Mutating a nanobody against the signal recognition particle 19 kDa protein

The target was the archaeal signal recognition particle 19 kDa protein, or possibly one domain of it.

Target sequence: MGDLRPLVIYPEYFDSRLARSAGRRLPVAECVKSPTTEELVALAKGMGLAPKAEEASHPGHWASGGGRLRLAYGGAKAELLHQLGAKLKAARRTD

Starting nanobody sequence: QVQLQESGGGLVQAGGSLRLSCAASGNVFFVGRMGWYRQAPGKEREFVAAIGFFGRTKYADSVKGRFTISRDNAKNTVYLQMNSLKPEDTAVYYCASIEDGYWGQGTQVTVSS

This is the structural model for those sequences.
Amino acid sequence: MGDLRPLVIYPEYFDSRLARSAGRRLPVAECVKSPTTEELVALAKGMGLAPKAEEASHPGHWASGGGRLRLAYGGAKAELLHQLGAKLKAARRTD
Amino acid sequence: QVQLQESGGGLVQAGGSLRLSCAASGNVFFVGRMGWYRQAPGKEREFVAAIGFFGRTKYADSVKGRFTISRDNAKNTVYLQMNSLKPEDTAVYYCASIEDGYWGQGTQVTVSS
Repeated sequence: MGDLRPLVIYPEYFDSRLARSAGRRLPVAECVKSPTTEELVALAKGMGLAPKAEEASHPGHWASGGGRLRLAYGGAKAELLHQLGAKLKAARRTD
Repeated sequence: QVQLQESGGGLVQAGGSLRLSCAASGNVFFVGRMGWYRQAPGKEREFVAAIGFFGRTKYADSVKGRFTISRDNAKNTVYLQMNSLKPEDTAVYYCASIEDGYWGQGTQVTVSS
């Protein structure tokens, strides 16, 4: 594992309603409808990542107002995104 | 190996309160529902309460309005606040990770009249 790196994560990355051009980063099957920064914060806290929520919106989806998540991470961003997506789906399925 | 550990049980008079806690050992992280069950001597284990990762709750009818389940996802801990306790609440209380199938060892709650 490398050193911790600052990452910014947008809820749009996980939004099954969006095209990739509008900010989605994962395949639709790994996404949920209308994910929120609040959900991502709760998941990241449970993973021990010390997240911070910020009001800034995704630059490619400027009208969304959905906010973003800032955290420090020692692994690959793409792997973290897949982990978050899988956990978000699992948590939504049982909540 | 994941182990759930209950605490906070004991002897209390009717009308009293207790707060049970359940913590997972190690750095395990549950995204599913956590719950409480109880078993009185000679009876089958029964559902008490459950809570989802985002906070949605469900209660057995016999405890609604008296018991409150909560969870702290950052601490990976689940709580059961038990108020207005009755002798019929006397049982061993078990914590469970419902979808994952892990159980704690149980903690005794005894409510004297």

All structures and changes in binding described here were computed predictions, and none was checked by experiment.

The first step, Arg56→Tyr in the binder's CDR2 (numbering is sequential along each chain), ranked far worse than the starting design. Arg56 had rested against the target's terminal Asp95, and the variant could not be placed on the target with confidence. A flexible, positive side chain may have suited that acidic chain end better than a rigid ring in this pose. The starting design remained the current lead.

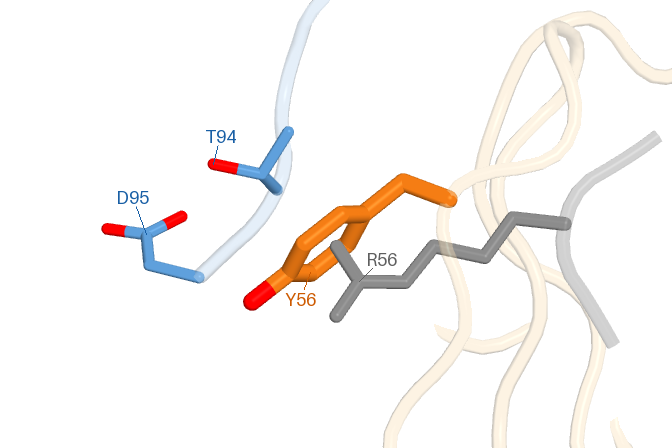
Arg56→Tyr beside target Thr94 and Asp95, with the old side chain in gray, the new one in orange and target residues in blue. The close-ups each come from a single predicted structure, whose polar contacts are dashed; some don't hold up in repeat predictions, and the text doesn't count them.

With Phe30→Ile in CDR1, predicted binding was essentially unchanged. Neither side chain made steady contact with the target, which probably explains the tolerance, although binder Arg33 lost its contact with target Thr94. The mutation was not kept.

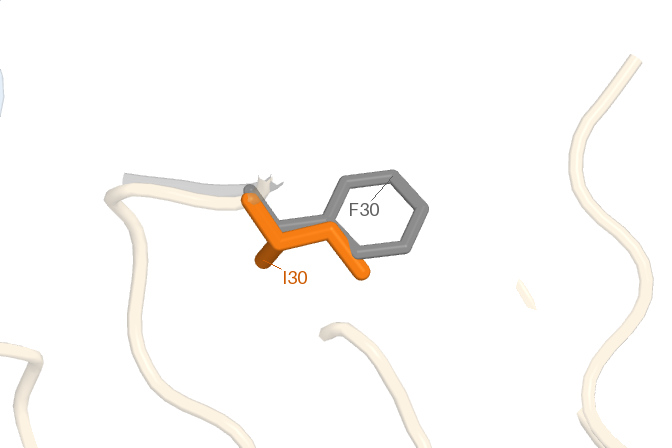
Phe30→Ile, with no target residue near enough to be drawn.

Glu99→Ser in CDR3 was predicted to diminish binding. The glutamate had lain against target Thr94, whereas the serine variant had no reliable pose. Serine is shorter and uncharged, so it may have lost both reach and attraction to the target's arginine-rich end.

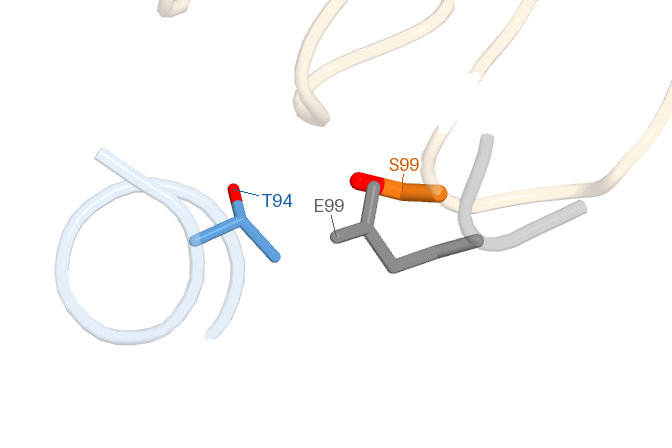
Glu99→Ser beside target Thr94.

Phe29→Ser in CDR1 was inferior by the score. The ring had covered a helical patch formed by target Leu43, Gly46, Met47 and Lys87. No dependable complex emerged with serine, and a small hydroxyl side chain would be expected to cover this largely nonpolar surface poorly.

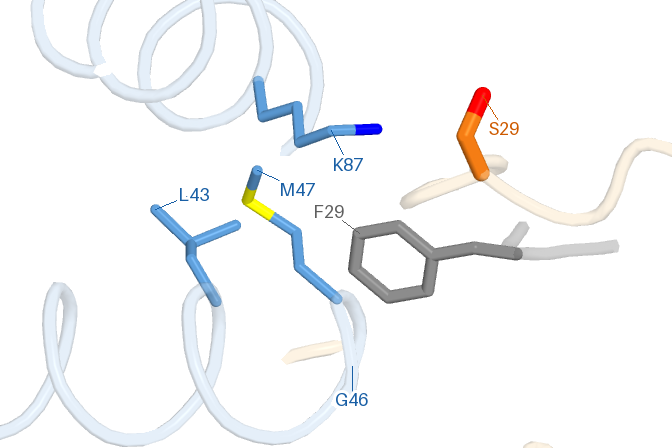
Phe29→Ser with target Leu43, Gly46, Met47 and Lys87.

The next step, Arg56→Tyr + Glu99→Asp, ranked worse than the current lead. The original residues had touched target Asp95 and Thr94, respectively, and the variant's placement was uncertain. Aspartate keeps the negative charge on a shorter arm. The drop was milder than with Arg56→Tyr alone, but no contacts were available to explain the difference.

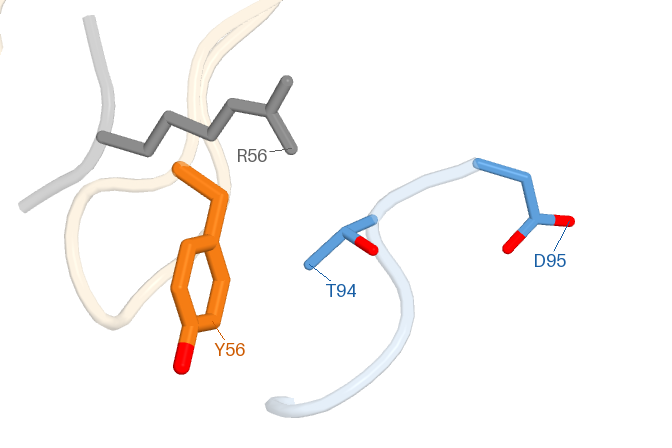
Arg56→Tyr with target Thr94 and Asp95.

Met34→Phe + Phe53→Leu greatly reduced predicted binding. Met34, in CDR1, had made no steady contact with the target. Phe53, in CDR2, had sat against target Ala42, Leu43 and Ala91, with a backbone hydrogen bond to Asp95. The variant gave no trustworthy pose, and this step alone could not separate the two mutations.

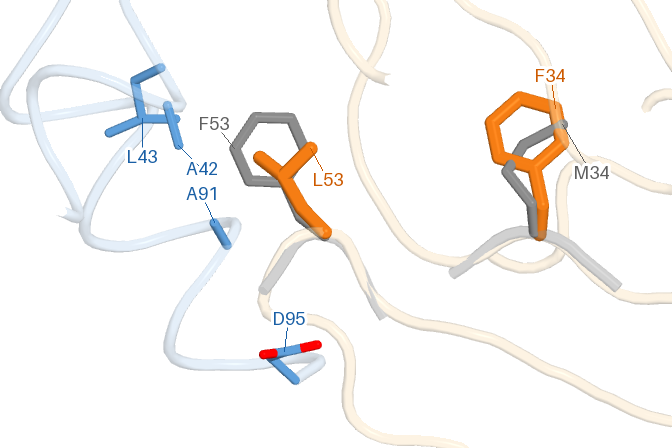
Met34→Phe + Phe53→Leu laid onto the earlier design's pose, with target Ala42, Leu43, Ala91 and Asp95.

Phe53→Leu on its own also ranked far worse and left the pose unresolved, so this mutation was enough to cause a large drop. Leucine is hydrophobic too, but it is smaller and branched. The target's two alanines and neighbouring leucine may have needed the broad, flat face of a ring.

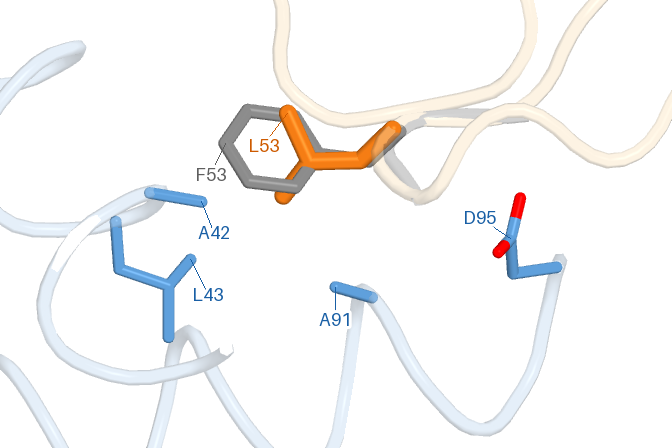
Phe53→Leu laid onto the earlier design's pose, with target Ala42, Leu43, Ala91 and Asp95.

The Phe29→Val variant was predicted to bind more weakly than the current lead. It had no well-defined position on the target. Valine is nonpolar, unlike the serine tried earlier, but it was probably too short to span the patch from target Leu43 and Met47 across to Lys87.

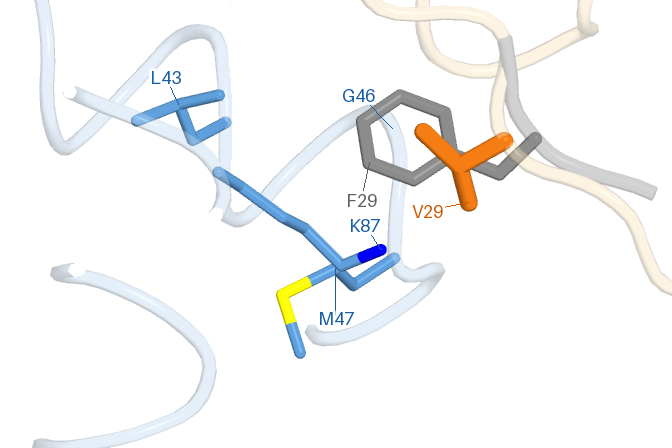
Phe29→Val with target Leu43, Gly46, Met47 and Lys87.

Phe29→Leu was far inferior by the score. Again, no convincing arrangement replaced the ring's contacts. Leucine is closer to phenylalanine in size than valine or serine, yet it fared worse than either, so lost hydrophobic bulk could not be the whole explanation. Shape may have mattered as well.

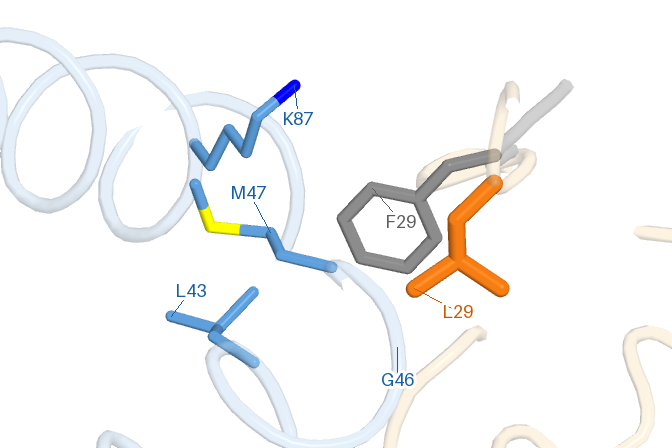
Phe29→Leu laid onto the earlier design's pose, with target Leu43, Gly46, Met47 and Lys87.

Phe29→Tyr was predicted to diminish binding sharply. Tyrosine keeps the ring and adds only a hydroxyl, but the complex could no longer be modelled with confidence. The hydroxyl may have lacked room or a hydrogen-bond partner near target Leu43 and Met47. Together, these substitutions suggested a specific preference for phenylalanine at binder position 29.

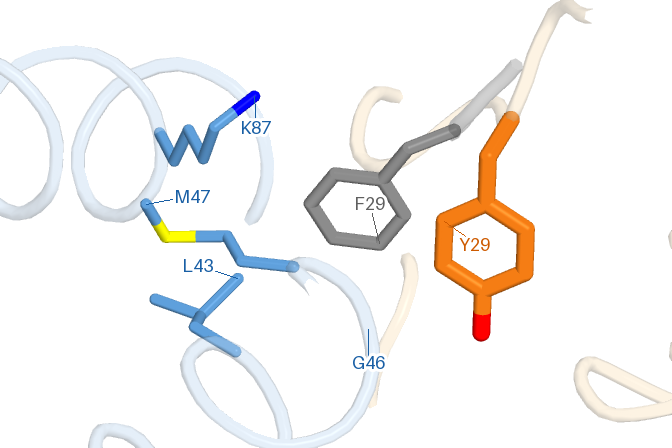
Phe29→Tyr with target Leu43, Gly46, Met47 and Lys87.

Gly32→Ile in CDR1 ranked far worse. The glycine had only grazed target Thr94, and the isoleucine variant found no reliable placement. A residue with little contact can still matter: a bulky, branched side chain here might have crowded the interface or prevented a backbone conformation open to glycine. The starting design was still the current lead.

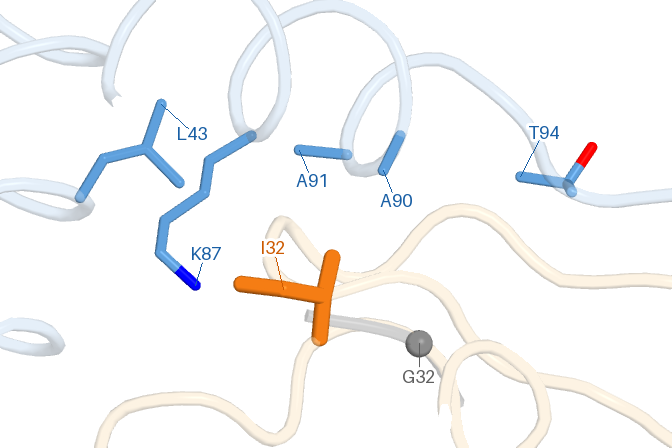
Gly32→Ile with target Leu43, Lys87, Ala90, Ala91 and Thr94.

Gly52→Asn in CDR2 improved predicted binding. Whereas glycine had merely brushed target Asp95, asparagine formed hydrogen bonds to the backbone of target Ala91 and Arg92. These residues lie at the end of a helix, where carbonyl groups often lack partners, so an amide able to donate hydrogen bonds was a plausible fit.

The pose also shifted. Binder Phe53 and Phe54 lost their backbone hydrogen bonds to target Asp95, and binder Phe29 lost contact with target Lys87. Binder Arg33 came to rest against target Arg93 and Asp95, which put two positive charges close together. The gains apparently outweighed the costs, and the Asn52 variant became the current lead.

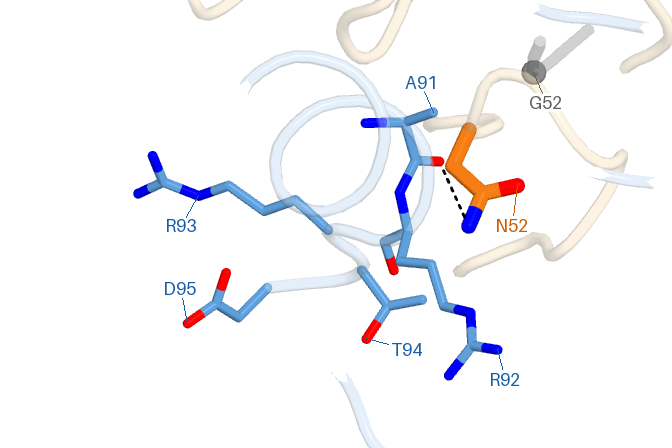
Gly52→Asn with target Ala91, Arg92, Arg93, Thr94 and Asp95.

On this new background, Gly32→Pro was far inferior by the score. Gly32 had been in only slight contact with target Ala90, and the proline variant's pose was uncertain. Proline tightly restricts the backbone. As with isoleucine, the result suggested that the loop needed the small size or conformational freedom of glycine.

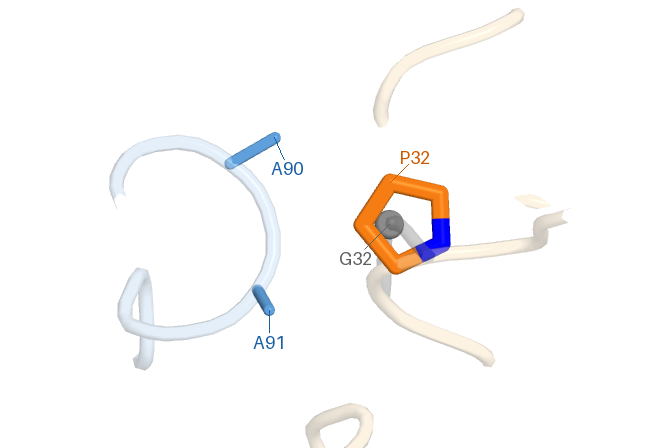
Gly32→Pro with target Ala90 and Ala91.

The Arg33→Pro variant, also altered in CDR1, was predicted to bind much more weakly. Arginine had contacted target Arg93, Thr94 and Asp95. Proline kept the first two contacts and removed the like-charge pairing with Arg93, while binder Asn52 gained contact with target Thr94. Losing the contact with the acidic Asp95, or constraining the loop, probably cost more than these changes returned.

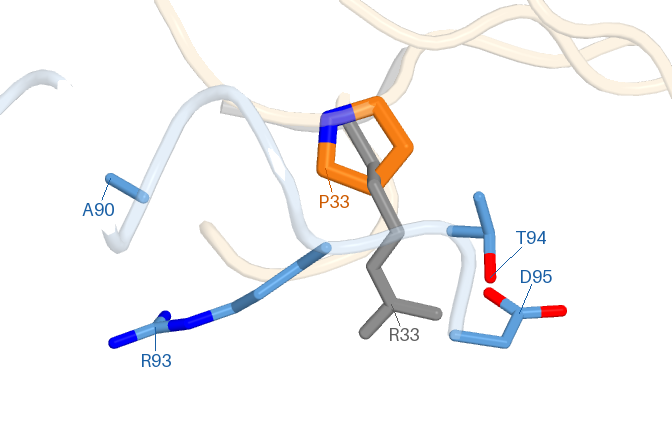
Arg33→Pro with target Ala90, Arg93, Thr94 and Asp95.

Val31→Met + Phe53→Ile ranked far worse than the current lead. Val31, in CDR1, had leaned on target Lys87, and Phe53 on target Ala42, Leu43 and Ala91. The variant could not be positioned reliably. The result agreed with the earlier loss of the ring at position 53, but the longer methionine could also have contributed.

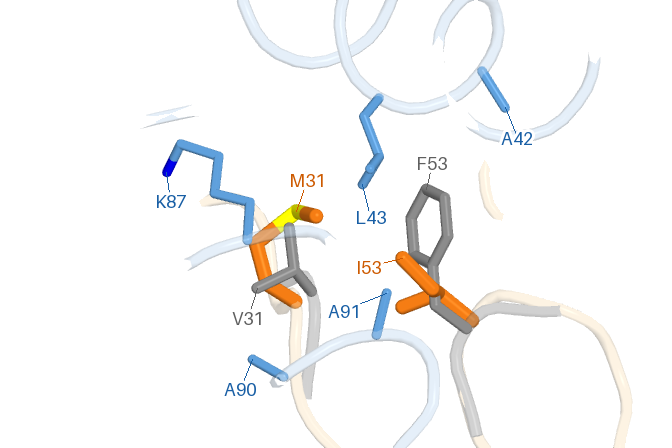
Val31→Met + Phe53→Ile laid onto the earlier design's pose, with target Ala42, Leu43, Lys87, Ala90 and Ala91.

With Phe54→Pro in CDR2, predicted binding was greatly reduced. This phenylalanine had bridged two helical stretches of the target, touching Glu39 and Leu43 in one and Leu88, Ala91 and Arg92 in the other. No dependable pose remained. Proline probably could not fill that space, and it may also have distorted the loop carrying binder Asn52 and Phe53.

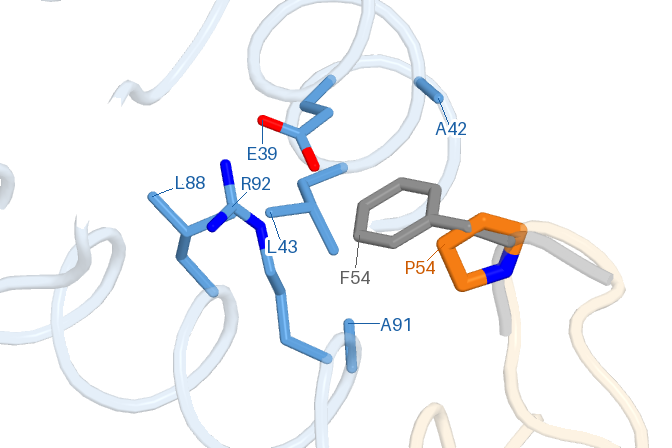
Phe54→Pro laid onto the earlier design's pose, with target Glu39, Ala42, Leu43, Leu88, Ala91 and Arg92.

Phe30→Ile + Arg56→Tyr was superior by the score to the current lead. Binder position 30 still made no steady contact. Arg56 had only skimmed target Thr94, whereas Tyr56 packed against it, and binder Phe29 regained its contact with target Lys87. Both mutations were carried forward along with Asn52.

In the starting design, Phe30→Ile had been neutral and Arg56→Tyr had ranked far worse. One reading is that the shift accompanying Asn52 had already taken Arg56 away from target Asp95, leaving little to lose and a threonine for the ring to cover. Neither mutation was tried alone on the Asn52 background, however, so the gain could be assigned only to the pair.

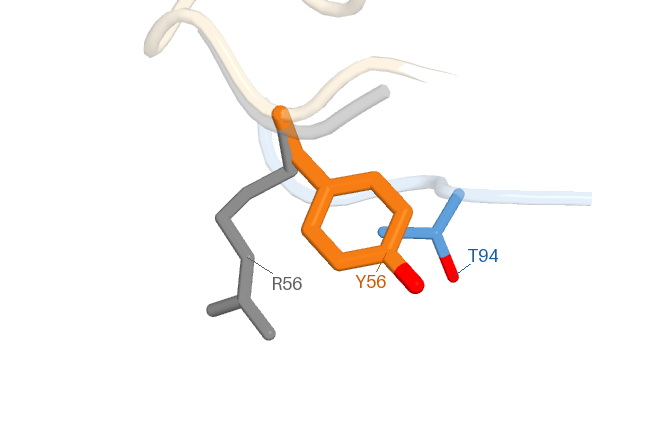
Arg56→Tyr beside target Thr94.

Phe29→Val + Lys58→Thr was predicted to diminish binding relative to this new lead. Valine retained contact with target Gly46 but lost Leu43, Met47 and Lys87, supporting the idea that it was too short. In CDR2, Lys58 had lightly touched target Thr94 and Asp95, and threonine kept only the faint contact with Thr94. The earlier valine result made position 29 a likely contributor, although an effect of losing the lysine could not be excluded.

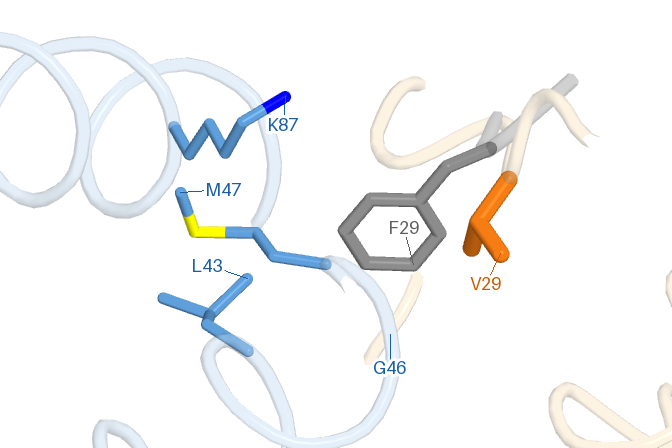
Phe29→Val with target Leu43, Gly46, Met47 and Lys87.

Phe29→Pro + Tyr56→Phe ranked far worse. The step removed both the ring that covered the target's Leu43 and Met47 patch and the hydroxyl of the residue lying on target Thr94, and it yielded no credible pose. Every other replacement of Phe29 had ranked lower, so proline was a reasonable suspect, but the two effects were not separated.

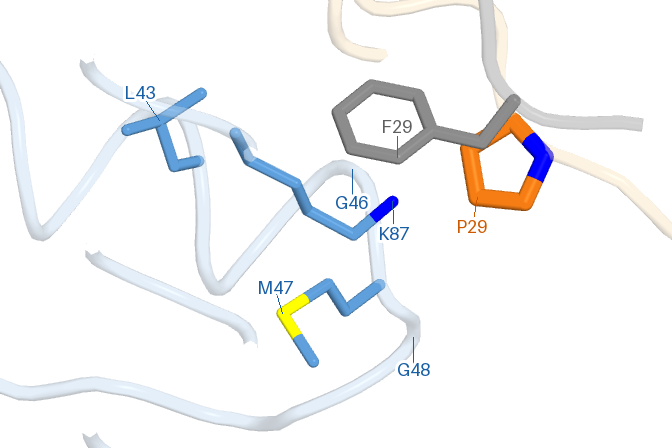
Phe29→Pro with target Leu43, Gly46, Met47, Gly48 and Lys87.

The best design overall carried Phe30→Ile + Gly52→Asn + Arg56→Tyr. It ranked far better than the starting nanobody, and its interface was predicted with moderate confidence.

Final nanobody sequence: QVQLQESGGGLVQAGGSLRLSCAASGNVFIVGRMGWYRQAPGKEREFVAAINFFGYTKYADSVKGRFTISRDNAKNTVYLQMNSLKPEDTAVYYCASIEDGYWGQGTQVTVSS

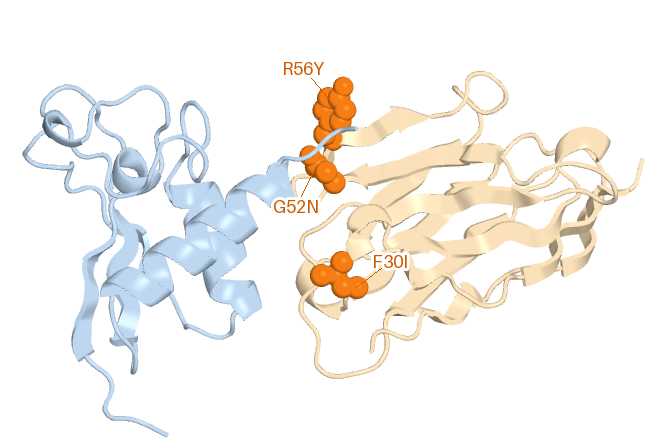
The whole final complex, with the target in pale blue, the binder in pale orange and the side chains that differ from the start as orange spheres.

Against this target, the predictions favored three binder phenylalanines on the helical surface: Phe29 over target Leu43, Gly46, Met47 and Lys87, Phe53 over Ala42, Leu43 and Ala91, and Phe54 reaching from Glu39 and Leu43 to Leu88, Ala91 and Arg92. Binder Val31 added a nonpolar contact with target Lys87.

Toward the target's chain end, they favored more polar side chains. In the final model, binder Asn52 hydrogen-bonded to the backbone of target Ala91, Arg92 and Arg93. Binder Arg33 lay along the target's last three residues and bonded to the Asp95 backbone, while binder Glu99 formed a salt bridge with target Arg93. Tyrosine at binder position 56, resting on target Thr94, was favored only in the company of Asn52 and Ile30, and position 30 itself accepted either hydrophobic residue tried.

The changes to avoid in the binder, according to the predictions, were replacing any of the three interface phenylalanines, even conservatively, exchanging Gly32 for a bulky or rigid residue, shortening Glu99 to serine, and putting proline at the contacting positions tried in CDR1 and CDR2.